The binder covers a patch of helices, strands and loops on a copper amine oxidase-like N-terminal domain-containing protein from Lentisphaera. This surface mixes charged side chains with aromatic and aliphatic ones, and the binder is a nanobody.

Target sequence: MRKNILIFALLSALSFSCINTPANLKNEEGQYVARNGKVIVHLDKQATDLFYPSLKYLADDLGAQITYSSKTKLAMQGKLDKGYEVSIELEQKLKSVCEVRVYSSRHKKPNDILSNQVISELLPLLQ

Starting nanobody: QVQLVESGGGLVQAGGSLRLSCAASRSTFIVLTMGWYRQAPGKQRELVADIDIVGNTNYADSVKGRFTIARDNAKNTAYLQMNSLKPEDTAVYYCNALILSGSLKNLWGQGTQVTVSS

Structure prediction before any mutation:
């Protein structure tokens, strides 16, 4: 009964899990949509090549004060005026696929609007 | 050229109420935060209240429970309802907007006098 049905259901769930990067979905207007302050994008790039361009964007273009950066962890964080913070993480998922994760908050509360704007400005600089 | 249009100040007796308004001109920029700062003669400008585009608020301790800030994102307009006014609330109130235009930029209004008589 259940064992064979559970195996088929688990395989379906595993297939579902294998497509599990829906956080990089665009809306109907082709814009990335943050959720809980986070937006995730995949690029055909090497994460190590994207670190300094992302850091430069955060420091120079957005004007954040860098409070954390690590080339080995491929992560960075900056503070902005009025309690805003932005974090960028990079991760090599496949040989050709880099995951870019942007998180924004204000006073420790997620801010989707800032993350949407950051990713829209950052991505052109990474391609 | 985002501009801030302020209104709603004036003279009021202690215990009274005033409502300030601040509208940012329509623009292609995102207005992340809107709020008010106040400055009494001889004092530093201090935060009164602000509200961000997602609705989170921040208040000075001296106004908590008396002042309420709200925002209409469609009009890029913020409102400060000031109740139970005290003579120590007397100041020039400056609207402030934090806009995102490639970088973060602060815009300031010309200021609105609020005077609370005893």
């Amino acid at each position: 009964m259940r064992k064979n049905i559970l195996i088929f259901a688990l395989l379906s769930a595993l297939s579902f899990s294998c497509i599990n990067t829906p956080a990089n979905l665009k809306n109907e207007e082709g814009q990335y949509v943050a959720r809980n302050g986070k937006v995730i994008v995949h690029l055909d790039k090497q994460a190590t090549d994207l670190f300094y361009p992302s850091l430069k964007y955060l420091a120079d273009d957005l004007g954040a004060q860098i409070t954390y950066s690590s080339k080995t962890k491929l992560a960075m964080q900056g503070k902005l005026d009025k309690g805003y913070e932005v974090s960028i993480e990079l991760e090599q998922k496949l040989k050709s696929v880099c995951e870019v994760r942007v998180y924004s908050s204000r006073h420790k509360k997620p801010n989707d609007i800032l993350s949407n704007q950051v990713i829209s400005e950052l991505l052109p600089l990474l391609q | 050229q985002v501009q801030l249009v302020e209104s709603g100040g004036g003279l009021v007796q202690a215990g009274g109420s005033l409502r300030l308004s601040c509208a940012a001109s329509r623009s292609t920029f995102i207005v992340l935060t809107m709020g008010w700062y106040r400055q009494a003669p001889g004092k530093q400008r201090e935060l009164v209240a602000d509200i961000d585009i997602v609705g989170n608020t921040n208040y000075a301790d001296s106004v908590k429970g008396r002042f309420t800030i709200a925002r209409d994102n469609a009009k890029n307009t913020a409102y400060l309802q000031m109740n139970s006014l005290k003579p120590e609330d007397t100041a020039v109130y400056y609207c402030n907007a934090l806009i995102l235009s490639g970088s973060l930029k602060n815009l300031w209004g010309q200021g609105t006098q609020v005077t609370v008589s005893s």

Residues are numbered sequentially along each chain, without an antibody numbering scheme. All structures and outcomes here are model predictions, so experiments might tell a different story. Each mutant is compared with the baseline, the best design up to that point.

## Threonine 33, leucine 98 and serine 103

Problem: What does T33N/L98F/S103N do across CDR1 and CDR3?

Solution: It is predicted to be very damaging. In the baseline, T33 hydrogen-bonds to target Y84, L98 rests against target K82 and Y84, and S103 lies at the edge. The mutant cannot be placed confidently, and no single replacement can be blamed.

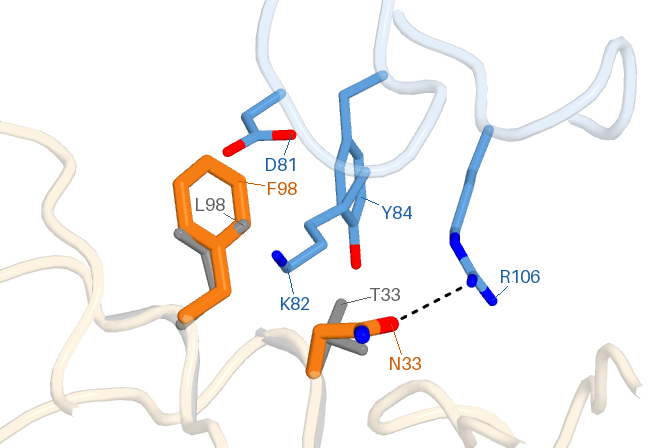
L98F and T33N near target D81, K82, Y84 and R106, with old side chains gray, new ones orange and target residues blue. The close-ups each come from a single predicted structure, whose polar contacts are dashed; some don't hold up in repeat predictions, and the text doesn't count them.

## Asparagine 56

Problem: How does N56V in CDR2 fare?

Solution: Predicted affinity rises. Asparagine only grazes target R106 and K109, whereas valine packs against K109, probably along its hydrocarbon stem, and the backbone hydrogen-bonds to R106. Binder T33 and V54 also gain packing on target K82 and N111, respectively. This mutant becomes the baseline.

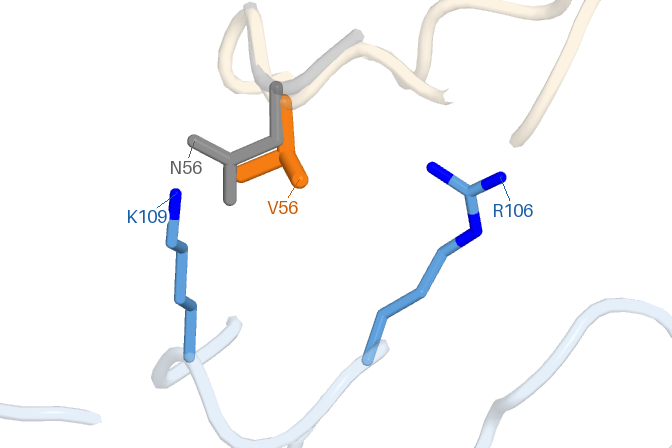
N56V beside target R106 and K109.

## Asparagine 96

Problem: What happens with N96W in CDR3?

Solution: It comes out far behind in the prediction, with no reliable pose. N96 hydrogen-bonds to target K82. Tryptophan lacks the amide oxygen that can accept such a bond, and may also be too bulky.

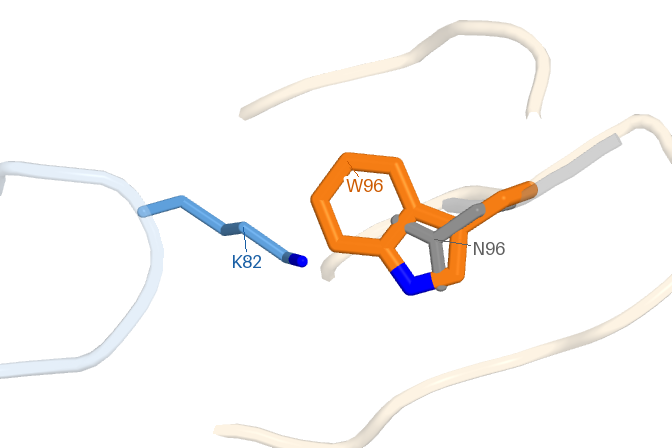
N96W beside target K82.

## Isoleucine 30, threonine 33 and asparagine 106

Problem: What follows from I30Q/T33I/N106L in CDR1 and CDR3?

Solution: Predicted affinity falls sharply, and the pose is uncertain. Binder I30 normally packs on target I113 and Q117. The other replacements remove groups that hydrogen-bond to the target, from T33 to Y84 and from N106 to D81 and K82. Any of these changes could contribute.

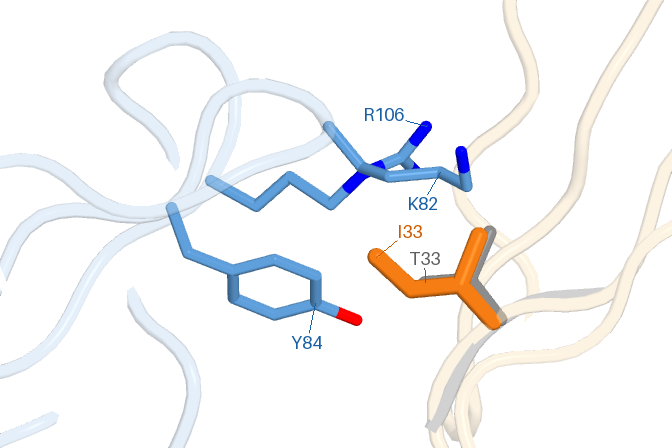
T33I, laid onto the baseline pose, near target K82, Y84 and R106.

## Valine 56

Problem: How does a negative charge, V56D, affect CDR2?

Solution: It is predicted to be tolerated, with no clear gain. Aspartate keeps the backbone bond and forms salt bridges with target R106 and K109. However, binder D52 loses its own bridge to R106 as nearby contacts rearrange, so the gains and losses may cancel. Valine stays.

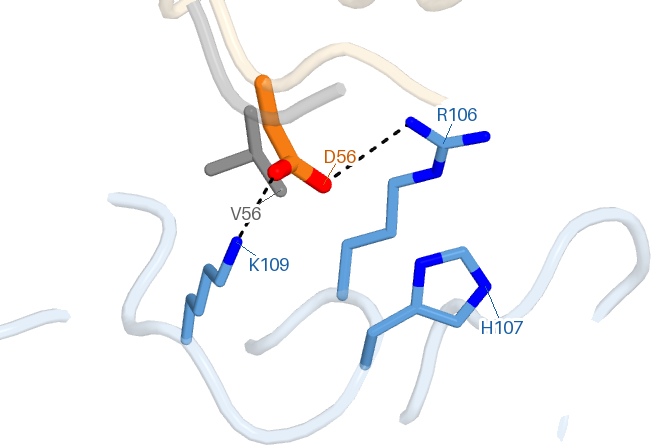
V56D among target R106, H107 and K109.

## Valine 54

Problem: What is the effect of V54N in CDR2?

Solution: The mutant comes out behind in the prediction. Valine packs against target N111, while asparagine only brushes P110, N111 and D112. A side chain branched close to the backbone may fit this loop better.

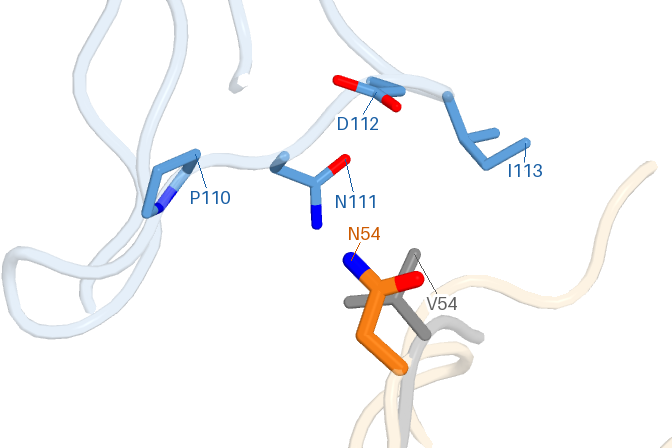
V54N beside target P110, N111, D112 and I113.

## Threonine 33, leucine 98 and glycine 102

Problem: Where does T33L/L98F/G102Y leave the design?

Solution: Far behind in the prediction. L33 and F98 both pack on target K82 and Y84, while Y102 hardly reaches the target. The hydrogen bond from position 33 to Y84 disappears, as does binder D52's salt bridge to target R106. Extra bulk may disturb the fit, though the individual effects are unresolved.

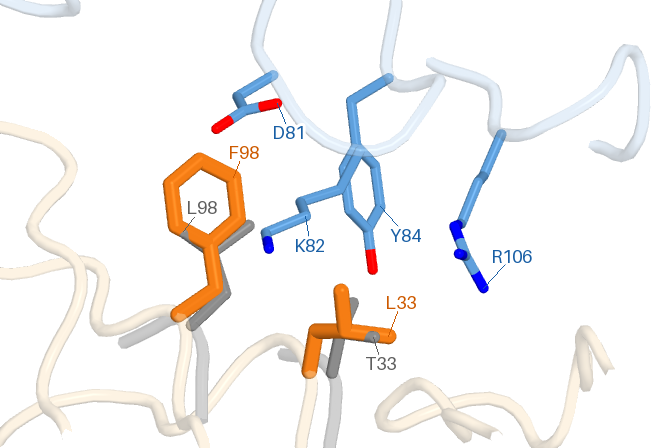
T33L and L98F near target D81, K82, Y84 and R106.

## Aspartates 50 and 52, and asparagine 106

Problem: What comes of D50P/D52S/N106W in CDR2 and CDR3?

Solution: The combination is predicted to be severely damaging, and yields no trustworthy pose. It removes both aspartates that pair with target R106, along with the amide that bonds to target D81 and K82. Proline may also strain the binder's backbone.

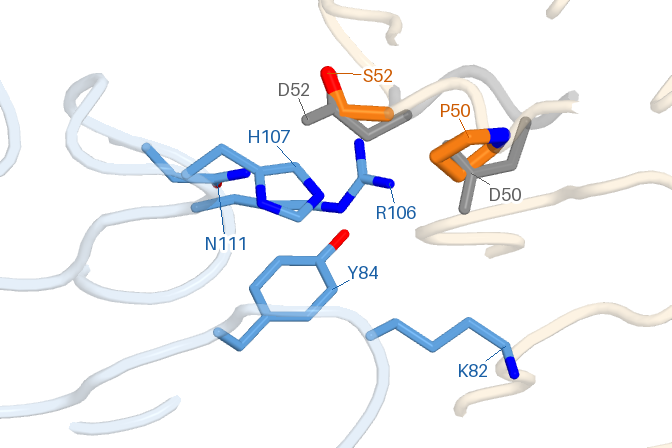
D52S and D50P, laid onto the baseline pose, near target K82, Y84, R106 and H107.

## Positions 51 to 53

Problem: How does CDR2 respond to I51L/D52P/I53Y?

Solution: Predicted affinity drops steeply, and the binder's placement is unclear. In the baseline, I51 makes little contact, D52 pairs with target R106 and I53 leans on target I113. Lost charge, a constrained backbone and a larger ring are all plausible causes.

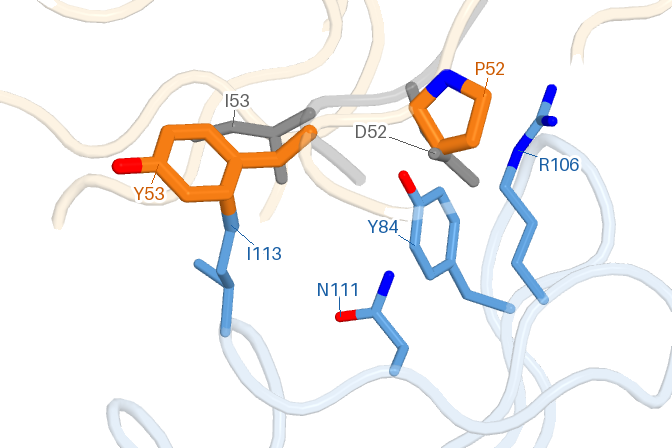
D52P and I53Y near target Y84, R106, N111 and I113.

## Aspartate 52

Problem: What does D52Q do by itself?

Solution: It is predicted to be highly damaging, leaving no dependable pose. Glutamine is neutral and longer than aspartate, so it cannot reproduce the salt bridge to target R106. This isolates position 52 as sensitive, probably to charge, length or both.

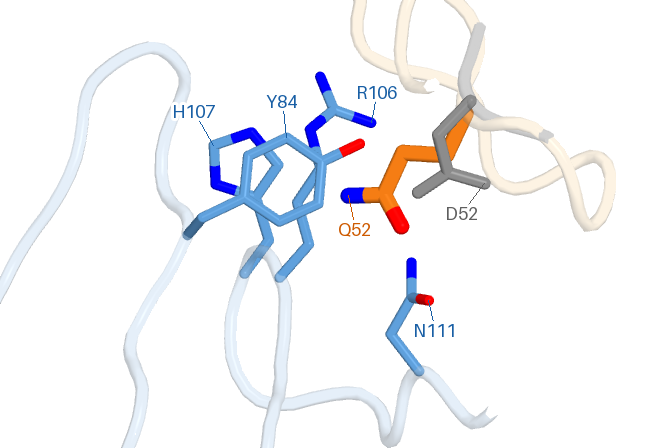
D52Q, laid onto the baseline pose, near target Y84, R106, H107 and N111.

## Valine 54 again

Problem: How does V54T compare in CDR2?

Solution: Predicted affinity is essentially unchanged. Packing on target N111 loosens to light contact with N111 and I113. Threonine shares valine's branched shape, which may explain why it fares better than asparagine. The baseline keeps valine.

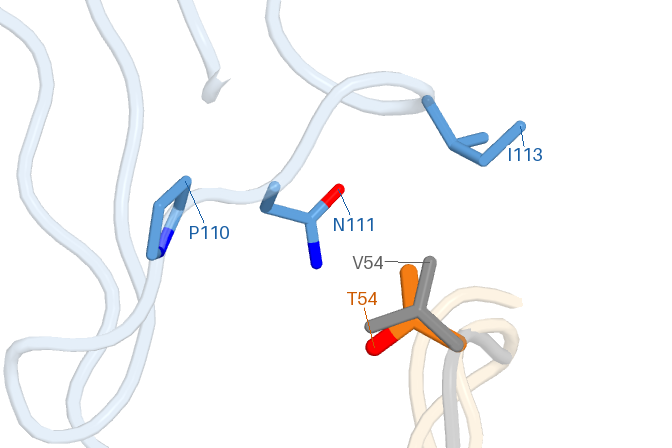
V54T beside target P110, N111 and I113.

## Threonine 33, asparagine 58 and serine 103

Problem: What results from T33V/N58I/S103K, spanning all three CDRs?

Solution: The prediction is about level, and the baseline stands. V33 gives up the hydrogen bond but packs on target K82, Y84 and R106. I58 packs on target H107, and K103 stays peripheral. In this combination, at least, the hydroxyl at position 33 seems dispensable.

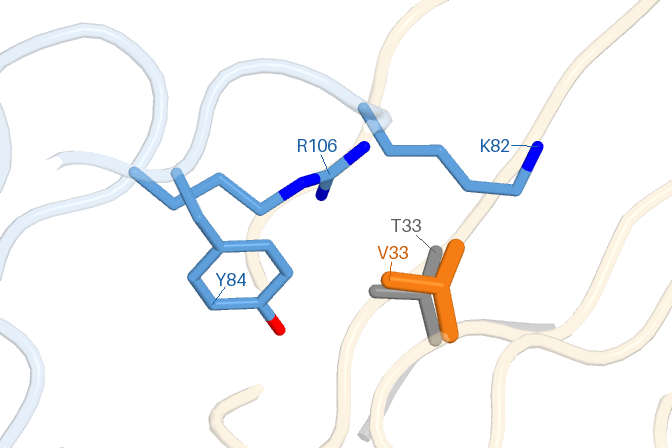
T33V near target K82, Y84 and R106.

## Aspartate 52, valine 54 and leucine 104

Problem: How does D52E/V54Y/L104I perform in CDR2 and CDR3?

Solution: It falls far behind in the prediction, without a convincing pose. The original residues contact target R106, N111 and L80, respectively. Glutamate preserves the charge but adds length, which could matter, although the accompanying replacements prevent a firm conclusion.

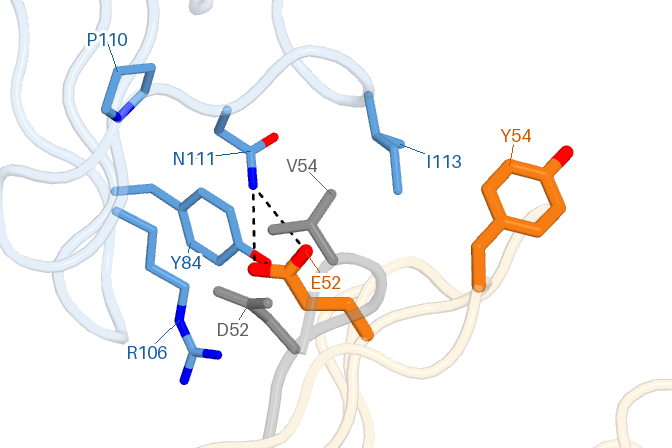
D52E and V54Y near target Y84, R106, N111 and I113.

## Leucine 100

Problem: What does an aromatic ring, L100F, do in CDR3?

Solution: It is predicted to be advantageous. Leucine packs on target Q117, while phenylalanine also reaches L62, L114 and E121. Covering those helical leucines with a nonpolar ring probably outweighs binder I30's lost contact with target I113. The baseline now carries N56V/L100F.

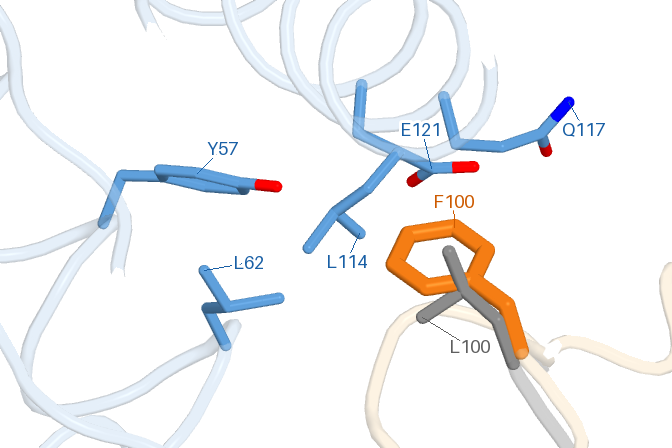
L100F among target Y57, L62, L114, Q117 and E121.

## Phenylalanine 100

Problem: What happens when F100Y adds a hydroxyl?

Solution: Predicted affinity falls. Tyrosine still packs on target Q117 and E121 but loses L62 and L114. The polar hydroxyl may keep the ring from settling against these leucines, so phenylalanine stays.

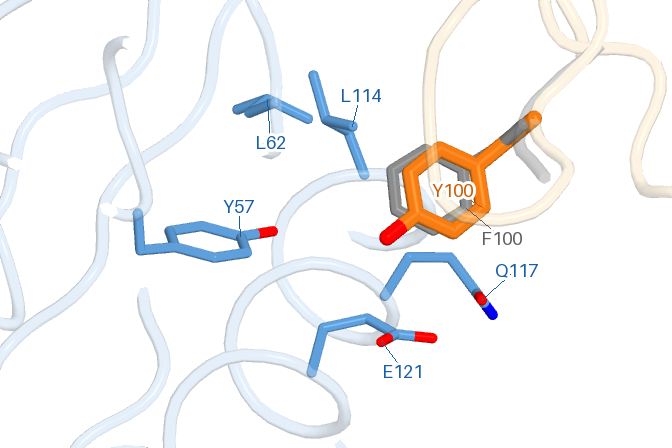
F100Y among target Y57, L62, L114, Q117 and E121.

## Valine 54, leucine 98 and lysine 105

Problem: What is the result of V54T/L98E/K105V in CDR2 and CDR3?

Solution: It comes out ahead in the prediction, and all three replacements enter the baseline. E98 trades leucine's packing on target Y84 for a salt bridge with K82, despite the like charge of nearby D81. Binder Y37 loses its hydrogen bond to K82. T54 still packs on target N111, and position 105 makes no steady contact before or after. The new bridge is a plausible explanation, but L98E is not tested alone.

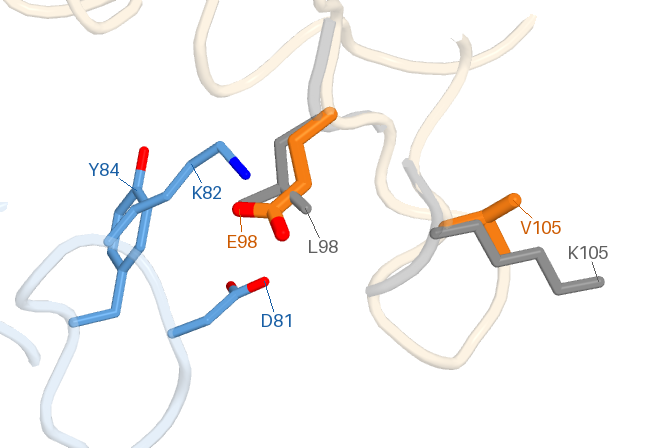
L98E and K105V, with target D81, K82 and Y84.

## Threonine 54, asparagine 58 and leucine 104

Problem: How does T54V/N58R/L104F fare in the same loops?

Solution: It is predicted to be strongly damaging, with the pose unresolved. Valine has already been accommodated at position 54, so suspicion falls on the others. Arginine brings positive charge where N58 packs on target H107, and phenylalanine may crowd the spot where L104 meets target L80.

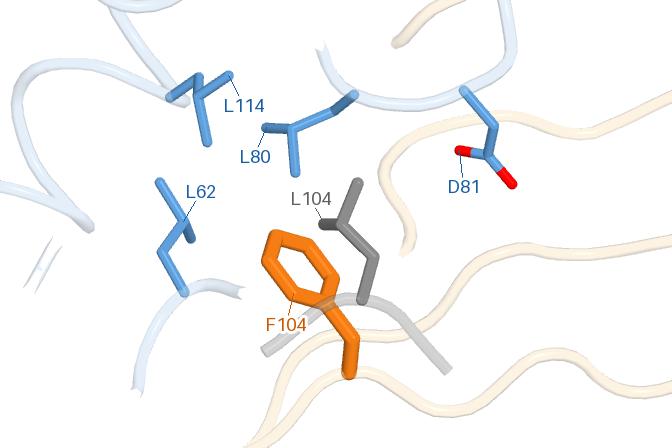
L104F, laid onto the baseline pose, near target L62, L80, D81 and L114.

## What this target wants

The best design carries V54T/N56V/L98E/L100F/K105V. It comes out far ahead of the start in the prediction, with a confidently modelled interface.

Final nanobody: QVQLVESGGGLVQAGGSLRLSCAASRSTFIVLTMGWYRQAPGKQRELVADIDITGVTNYADSVKGRFTIARDNAKNTAYLQMNSLKPEDTAVYYCNAEIFSGSLVNLWGQGTQVTVSS

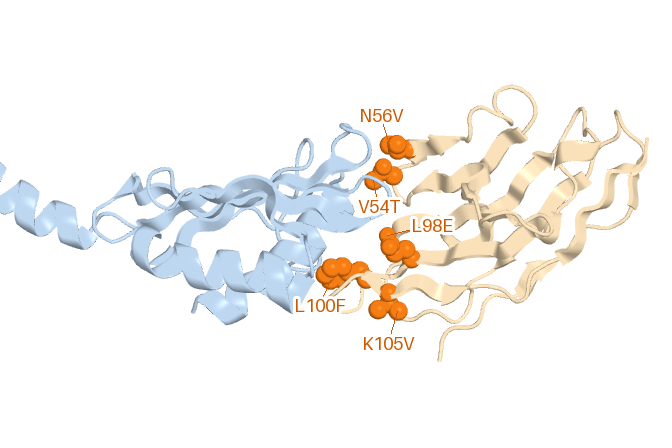
The final complex, with the target pale blue, the binder pale orange and side chains that differ from the start as orange spheres.

The predictions favor polar partners for the target's basic residues. Binder D50 and D52 pair with target R106, while binder N96, E98 and N106 engage target K82. Of these, D52 and N96 have the clearest support, since a single replacement at either is predicted to be very damaging.

Against the target's helices, the predictions favor phenylalanine at binder position 100 over leucine or tyrosine, with I30 and I53 packing nearby. Elsewhere, compact side chains do well: threonine or valine at 33 and 54, and valine or aspartate at 56. Binder L104 covers target L80.

The changes to avoid are asparagine at 54, glutamine at 52, tryptophan at 96 and tyrosine at 100. Phenylalanine at 98, prolines in CDR2 and replacements at 104 or 106 also deserve caution, though they fare poorly only in combinations and are never tested alone.